A minibinder for a mycobacterial ANTAR domain protein

The starting design was a helical minibinder of 94 residues, modelled against an ANTAR domain-containing protein from Mycobacterium. All structures and effects on binding were computed, and none was measured.

Target sequence: MGSTGGSQPMTANRGPAAISSGSNSGRVLDTARGILIALRRCPAETAFDELHNAAQRHRLPVFEIAWALVHLAVEGSTPCRSFVDAQSAARREWGQLFAHAAA

Starting design: SMREIVEELAREFERPDLDYDEIEDLMDELMAEIEESGLPESDVEELKRLLYELFDPFAPLKYKSGPSEEEVRRLKRRMQELVEELAEKVEEIQ

Co-folded model of the target and the binder:
Amino acid sequence: MGSTGGSQPMTANRGPAAISSGSNSGRVLDTARGILIALRRCPAETAFDELHNAAQRHRLPVFEIAWALVHLAVEGSTPCRSFVDAQSAARREWGQLFAHAAA
Amino acid sequence: SMREIVEELAREFERPDLDYDEIEDLMDELMAEIEESGLPESDVEELKRLLYELFDPFAPLKYKSGPSEEEVRRLKRRMQELVEELAEKVEEIQ
């Protein structure tokens, strides 16, 4: 359990705004954009456009697509109960890229 | 409280120059409050849905360069509509 030392609030670890280092933070879009920058070696605006266009193609909220990309990068194609359609969309959009990286 | 966070979000969206870090911090705080609320699952799911939808108009404002003035106005209006829906839902739940 020594690996649970993400950012901690100044107060007790019981309340709101407790550590949120996972994929549900409001910063998920920044993380997804960073993943695409690394994979595509492209400008940041191009990475965002790719996320936004993927969301439009699949008619899904951009947050869910970004979350699913982060999930794909971290957990591979391991299914999660969250945003099932977005996980499917992310695998279609980027799955091939991660098949090589995961090996 | 959820109501206080939603009121702060509404004020942030009315600023002429958006503070994206503050808005994101507030959205993170609201998500944490929703998850720790003890509310019925259907209320939690509805609040989360509205919060996730807020990112659709927010993200282009933060990340795109050079949106037209018309597009900025449309996106800000959409954010205001969503925060009003959040406020209404929060007041309904009490």

The binder's third helix made most of the interface. Its Tyr52 and Phe55 lay against target Phe63, its Asp56 hydrogen-bonded to the backbone of target Val62, and its Ala59, Pro60 and Tyr63 gathered around target Phe48. From the second helix, binder Glu24, Asp25 and Asp28 formed salt bridges with target Arg27.

The first variant changed binder Asp56 to Asn. Besides its backbone hydrogen bond, the aspartate touched target Pro61. Predicted binding was reduced, and the mutation was dropped. Asparagine kept both contacts, though binder Lys62 lost a salt bridge to target Asp30. A charged carboxylate may be the stronger partner for the backbone amide.

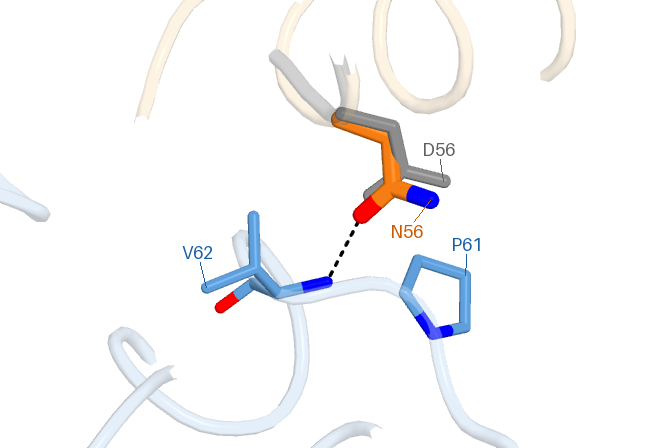
Binder Asp56 to Asn near target Pro61 and Val62, with the old side chain overlaid in gray, the new one orange and target residues blue. Throughout, dashed lines are the polar contacts of just the one model drawn; only those that persist from model to model count as bonds in the text.

Binder Glu33 to Asp shortened a second-helix residue with no steady target contact. Predicted binding was essentially unchanged, so the starting design stayed. The pose shifted, but the aspartate also remained off the interface.

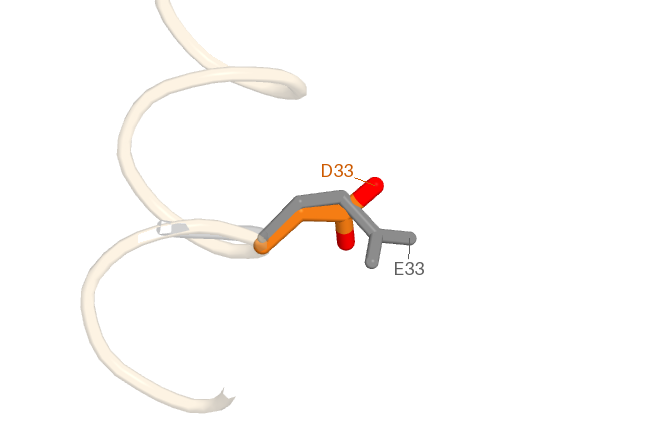
Binder Glu33 to Asp, with no target residue close enough to draw.

The next variant combined binder Asp21 to Tyr, Glu36 to Thr, Tyr52 to Leu and Phe55 to Gln. The two acids had little or no contact, whereas Tyr52 touched target Phe63 and Phe83, and Phe55 touched target Gly26, Leu29 and Phe63. Predicted binding was greatly reduced, and the set was discarded. No reliable pose emerged. Removing two rings from a hydrophobic patch was a plausible cause, although neither was changed alone.

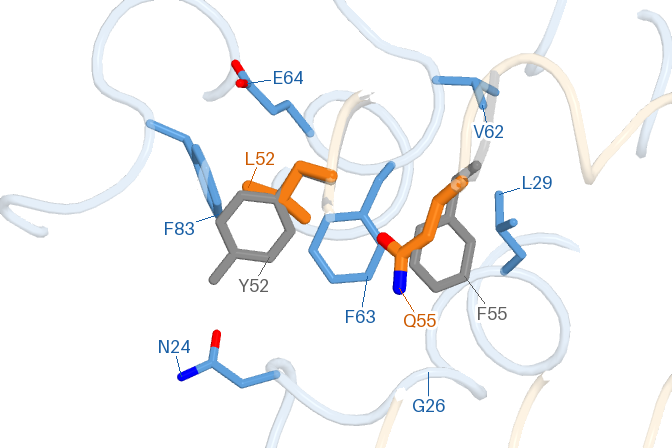
Binder Phe55 to Gln and Tyr52 to Leu, overlaid on the earlier pose near target Leu29, Phe63 and Phe83.

Binder Met27, which had no lasting contact, was mutated to Phe. This improved predicted binding and gave a new working design. The ring only grazed target Gly26, so the contacts did not explain the gain.

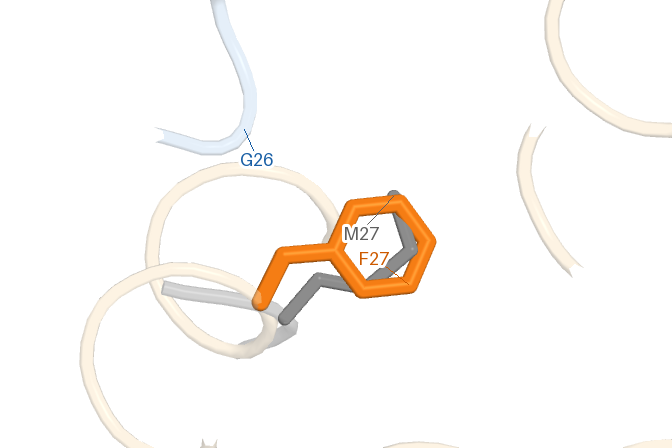
Binder Met27 to Phe beside target Gly26.

Binder Glu24 to Asp, Phe55 to Leu, Pro60 to Ile and Lys64 to Asn came together. Glu24 had paired with target Arg27, and Phe55 had covered the patch around target Leu29. Pro60 and Lys64 had rested on target Phe48, with the lysine also bridging to target Asp49. Predicted binding was sharply reduced, and none was kept. Both salt bridges vanished, the leucine lacked contact with target Leu29, and positions 60 and 64 left target Phe48. These losses probably added up.

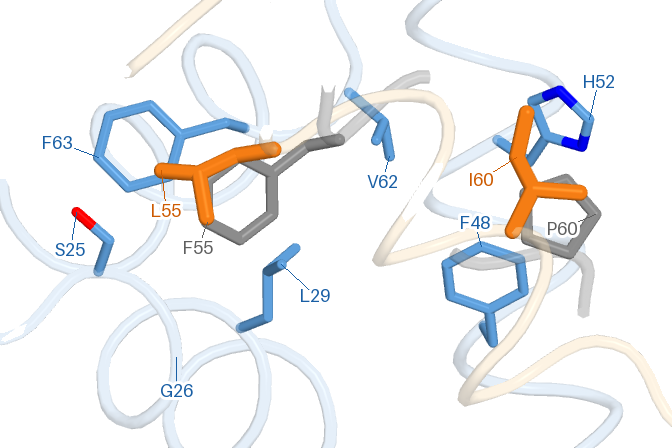
Binder Phe55 to Leu and Pro60 to Ile near target Leu29, Phe48, His52 and Phe63.

Binder Asp56 to Ser revisited the residue bonded to the backbone of target Val62. A large reduction in predicted binding followed, and aspartate stayed. Serine lost the hydrogen bond, probably for lack of reach, and binder Glu24 came away from target Arg27. Together with the asparagine result, this suggested that length and charge both mattered.

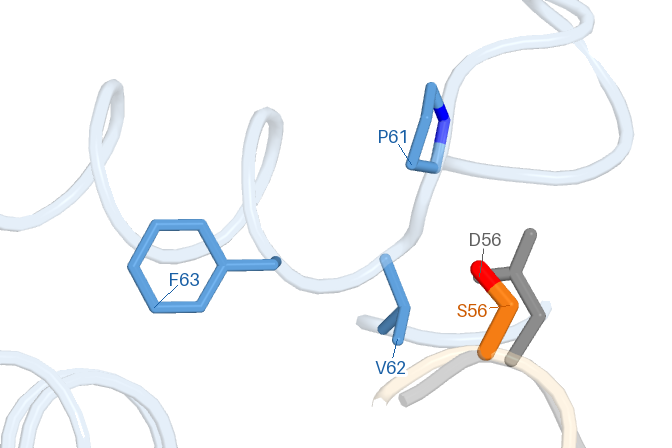
Binder Asp56 to Ser near target Pro61, Val62 and Phe63.

Binder Asp25 to Glu and Phe55 to Gly altered a partner of target Arg27 and the ring between target Leu29 and Phe63. Predicted binding was much reduced, and the pair was dropped. The pose moved, glutamate made no salt bridge, and binder Pro60 and Lys64 left target Phe48. Glycine probably left the hydrophobic patch unfilled, though either mutation could have contributed.

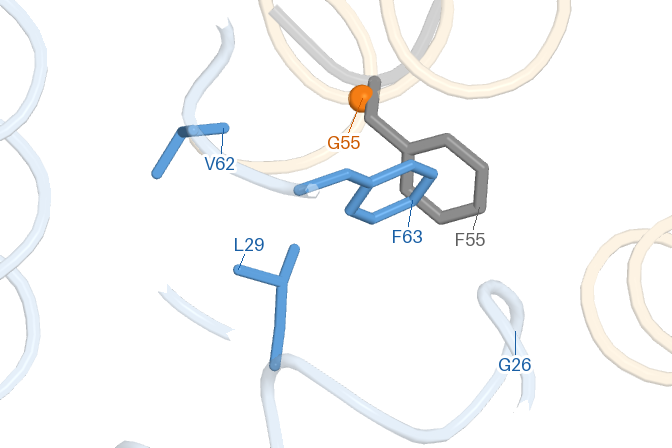
Binder Phe55 to Gly near target Gly26, Leu29, Val62 and Phe63.

Binder Glu53 to Trp and Pro67 to Leu replaced two residues without steady contacts. Predicted binding improved, and both joined the working design. The tryptophan lay against target Leu60 and Pro61, while binder Tyr52 gained packing with target Pro61 and binder Asp56 with target Val62. Binder Leu67 stayed clear of the target, making the indole's cover of a nonpolar loop the likelier, though unproven, explanation.

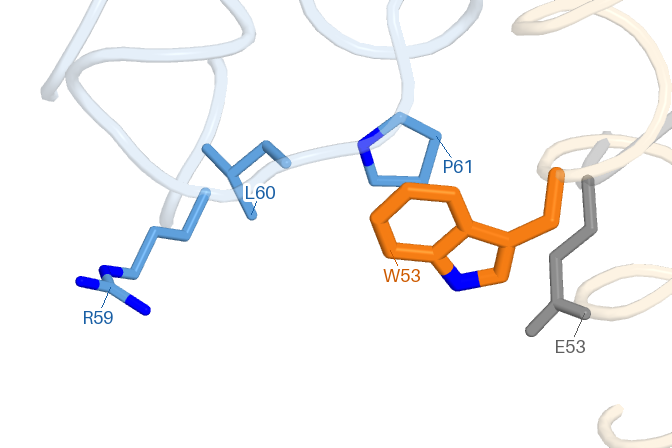
Binder Glu53 to Trp beside target Arg59, Leu60 and Pro61.

Binder Pro60, resting on target Phe48, was next changed to Val. Predicted binding stayed about the same, and proline was retained. Valine touched target His52 instead, and in the shifted pose binder Asp28 bonded to the backbone of target Asn24 and Ser25 in place of Gly26. The exchanges apparently balanced.

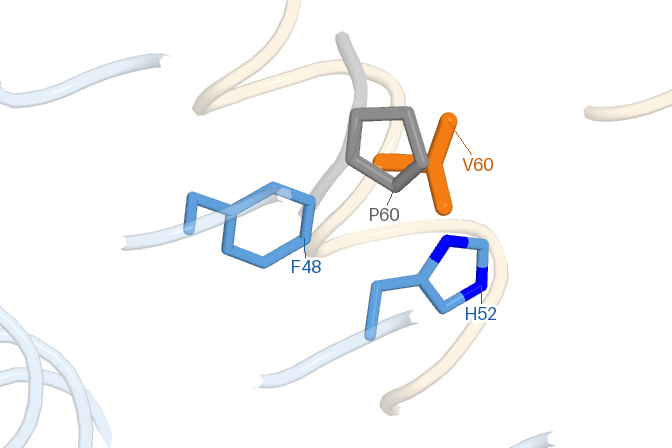
Binder Pro60 to Val near target Phe48 and His52.

Another variant carried binder Asp28 to Tyr, Arg49 to Met, Asp56 to Tyr and Tyr63 to Arg. Arg49 had no steady contact, both aspartates bonded to target backbone, and Tyr63 touched target Leu29, Asp30, Arg33 and Phe48. Predicted binding was heavily reduced, and the variant was set aside. The binder could not be placed with confidence. Bulky rings probably suited the backbone sites poorly, and the new arginine may have been repelled by target Arg33.

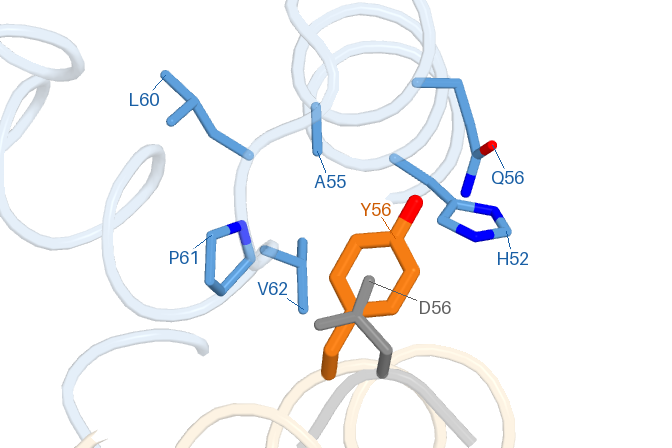
Binder Asp56 to Tyr, overlaid on the earlier pose near target His52, Leu60, Pro61 and Val62.

Binder Leu39 to Ile, Phe55 to Met, Ala59 to Phe and Pro60 to Val were then combined. Leu39 lay off the interface, Phe55 touched target Gly26, Leu29 and Phe63, and the other two touched target Phe48. Predicted binding was improved, and this became the working design. In a shifted pose, binder Phe59 spanned target Ser25, Gly26, Leu29, Phe48 and Val62. Binder Met55 met target Ser25 and Phe63, and binder Val60 met target Phe48 and His52. The new ring seemed to take over part of the old ring's role, which could explain why losing Phe55 was tolerated here.

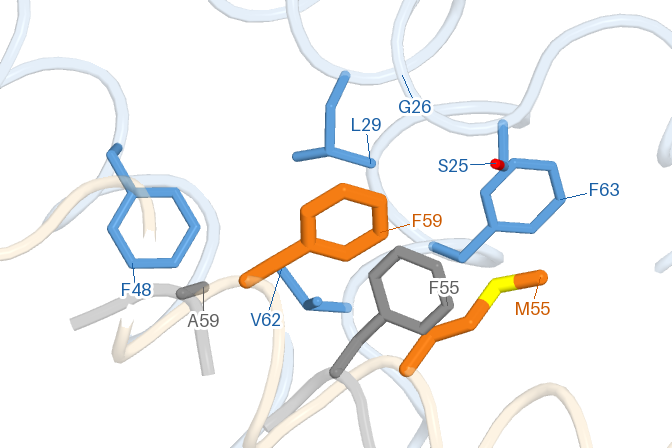
Binder Ala59 to Phe and Phe55 to Met among target Ser25, Leu29, Phe48, Val62 and Phe63.

Binder Asp28 to Arg, Phe59 to Ile, Val60 to Leu and Lys64 to Phe followed. Asp28 had been hydrogen-bonded to target Ser25, the other three had touched target Phe48, and Lys64 had paired with target Asp49. Predicted binding was greatly reduced, so the working design stood. The hydrogen bonds and salt bridge disappeared, and isoleucine missed target Ser25, Gly26 and Val62. Packing by binder Phe64 against target Phe48 and His52 apparently could not compensate.

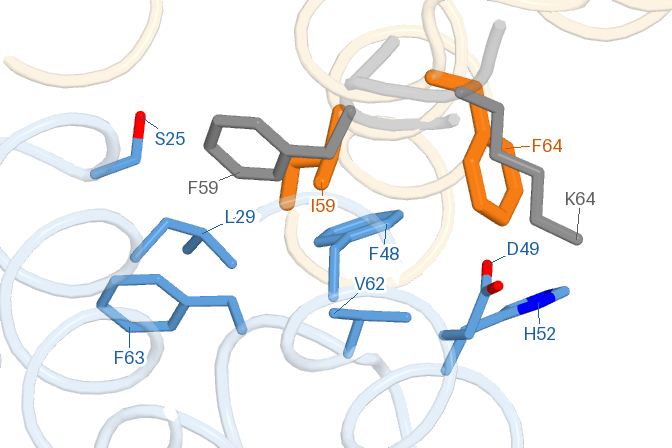
Binder Phe59 to Ile and Lys64 to Phe near target Leu29, Phe48, Asp49 and His52.

Binder Phe59 to Gln and Lys64 to Pro again changed the central ring and the partner of target Asp49. The result was a steep reduction in predicted binding, and neither was kept. No dependable pose was found. Polar glutamine may have suited the hydrophobic patch poorly, while proline removed a charge and restricted the loop.

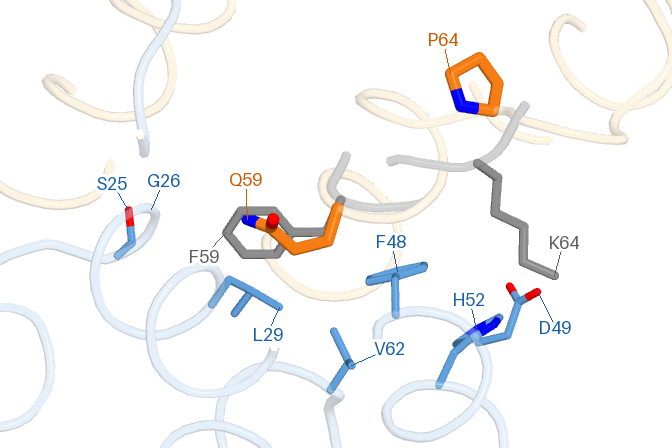
Binder Phe59 to Gln and Lys64 to Pro, overlaid on the earlier pose near target Leu29, Phe48 and Asp49.

Binder Asp21 to Glu changed a residue off the interface, and the accompanying Val60 to Ile changed one touching target Phe48 and His52. With predicted binding about unchanged, the pair was not adopted. Isoleucine kept the same partners, so its extra carbon seemed to add little.

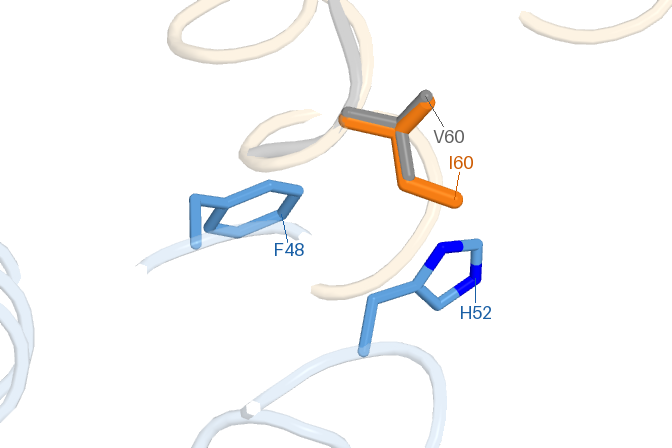
Binder Val60 to Ile beside target Phe48 and His52.

Binder Tyr63 to Leu and Lys64 to Glu replaced two neighbors of target Phe48, one hydrogen-bonded to target Asp30 and the other paired with target Asp49. Predicted binding was severely reduced, and both were discarded. Neither new residue held a contact, the pose shifted, and binder Phe59 lost part of its packing. Leucine lacked the ring and hydroxyl, and glutamate was probably repelled by target Asp49, but the effects were not separated.

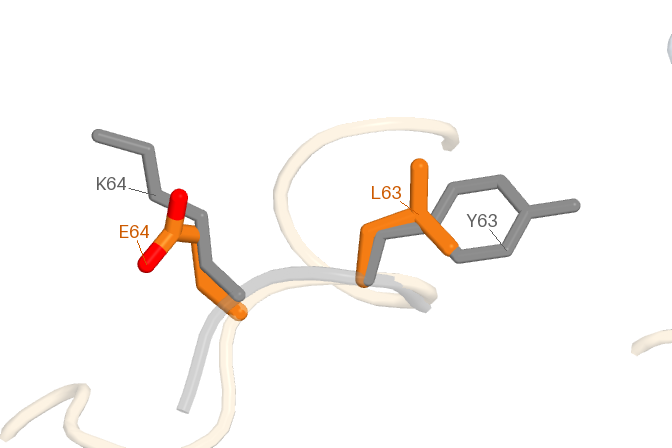
Binder Tyr63 to Leu and Lys64 to Glu, with no target residue close enough to draw.

Binder Tyr20 to Val, away from the interface, was paired with Val60 to Ala, at the contact with target Phe48 and His52. Predicted binding showed no clear change, and the working design was retained. Alanine only brushed target Phe48, suggesting that packing from this position contributed little.

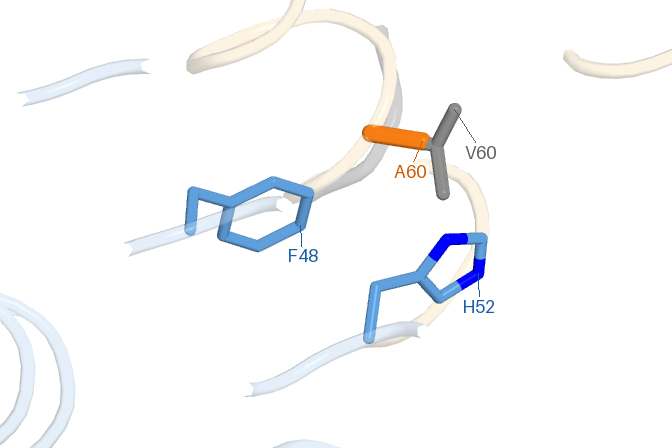
Binder Val60 to Ala near target Phe48 and His52.

The best design carried binder Met27 to Phe, Leu39 to Ile, Glu53 to Trp, Phe55 to Met, Ala59 to Phe, Pro60 to Val and Pro67 to Leu. Its predicted binding was greatly improved over the start, and its interface was modelled with confidence.

Final design: SMREIVEELAREFERPDLDYDEIEDLFDELMAEIEESGIPESDVEELKRLLYWLMDPFFVLKYKSGLSEEEVRRLKRRMQELVEELAEKVEEIQ

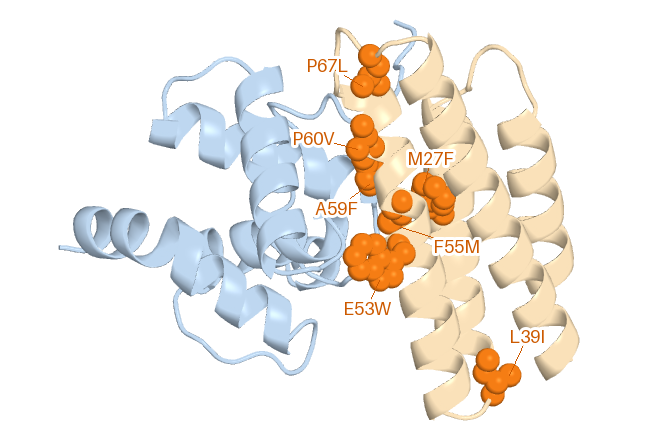
The final complex, with the target pale blue, the binder pale orange and side chains that differ from the start as orange spheres.

The predictions favored a binder that covered the target's hydrophobic surface with large side chains: Phe59 across target Leu29, Phe48 and Val62, Tyr52 and Met55 on target Phe63, and Trp53 on target Leu60 and Pro61. They also favored Phe at binder position 27, for unclear reasons, while position 60 tolerated Pro, Val, Ile or Ala.

Around that core, they favored specific polar partners from the binder: Asp56 for the backbone of target Val62, Asp28 for target Ser25, Tyr63 for target Asp30 and Lys64 for target Asp49. Of these, only Asp56 was tested alone, making its replacement the clearest thing to avoid. Combined variants also argued against glycine or glutamine at binder position 55, losing the ring at 59 or 63, bulky residues at 28, and removing the positive charge at 64.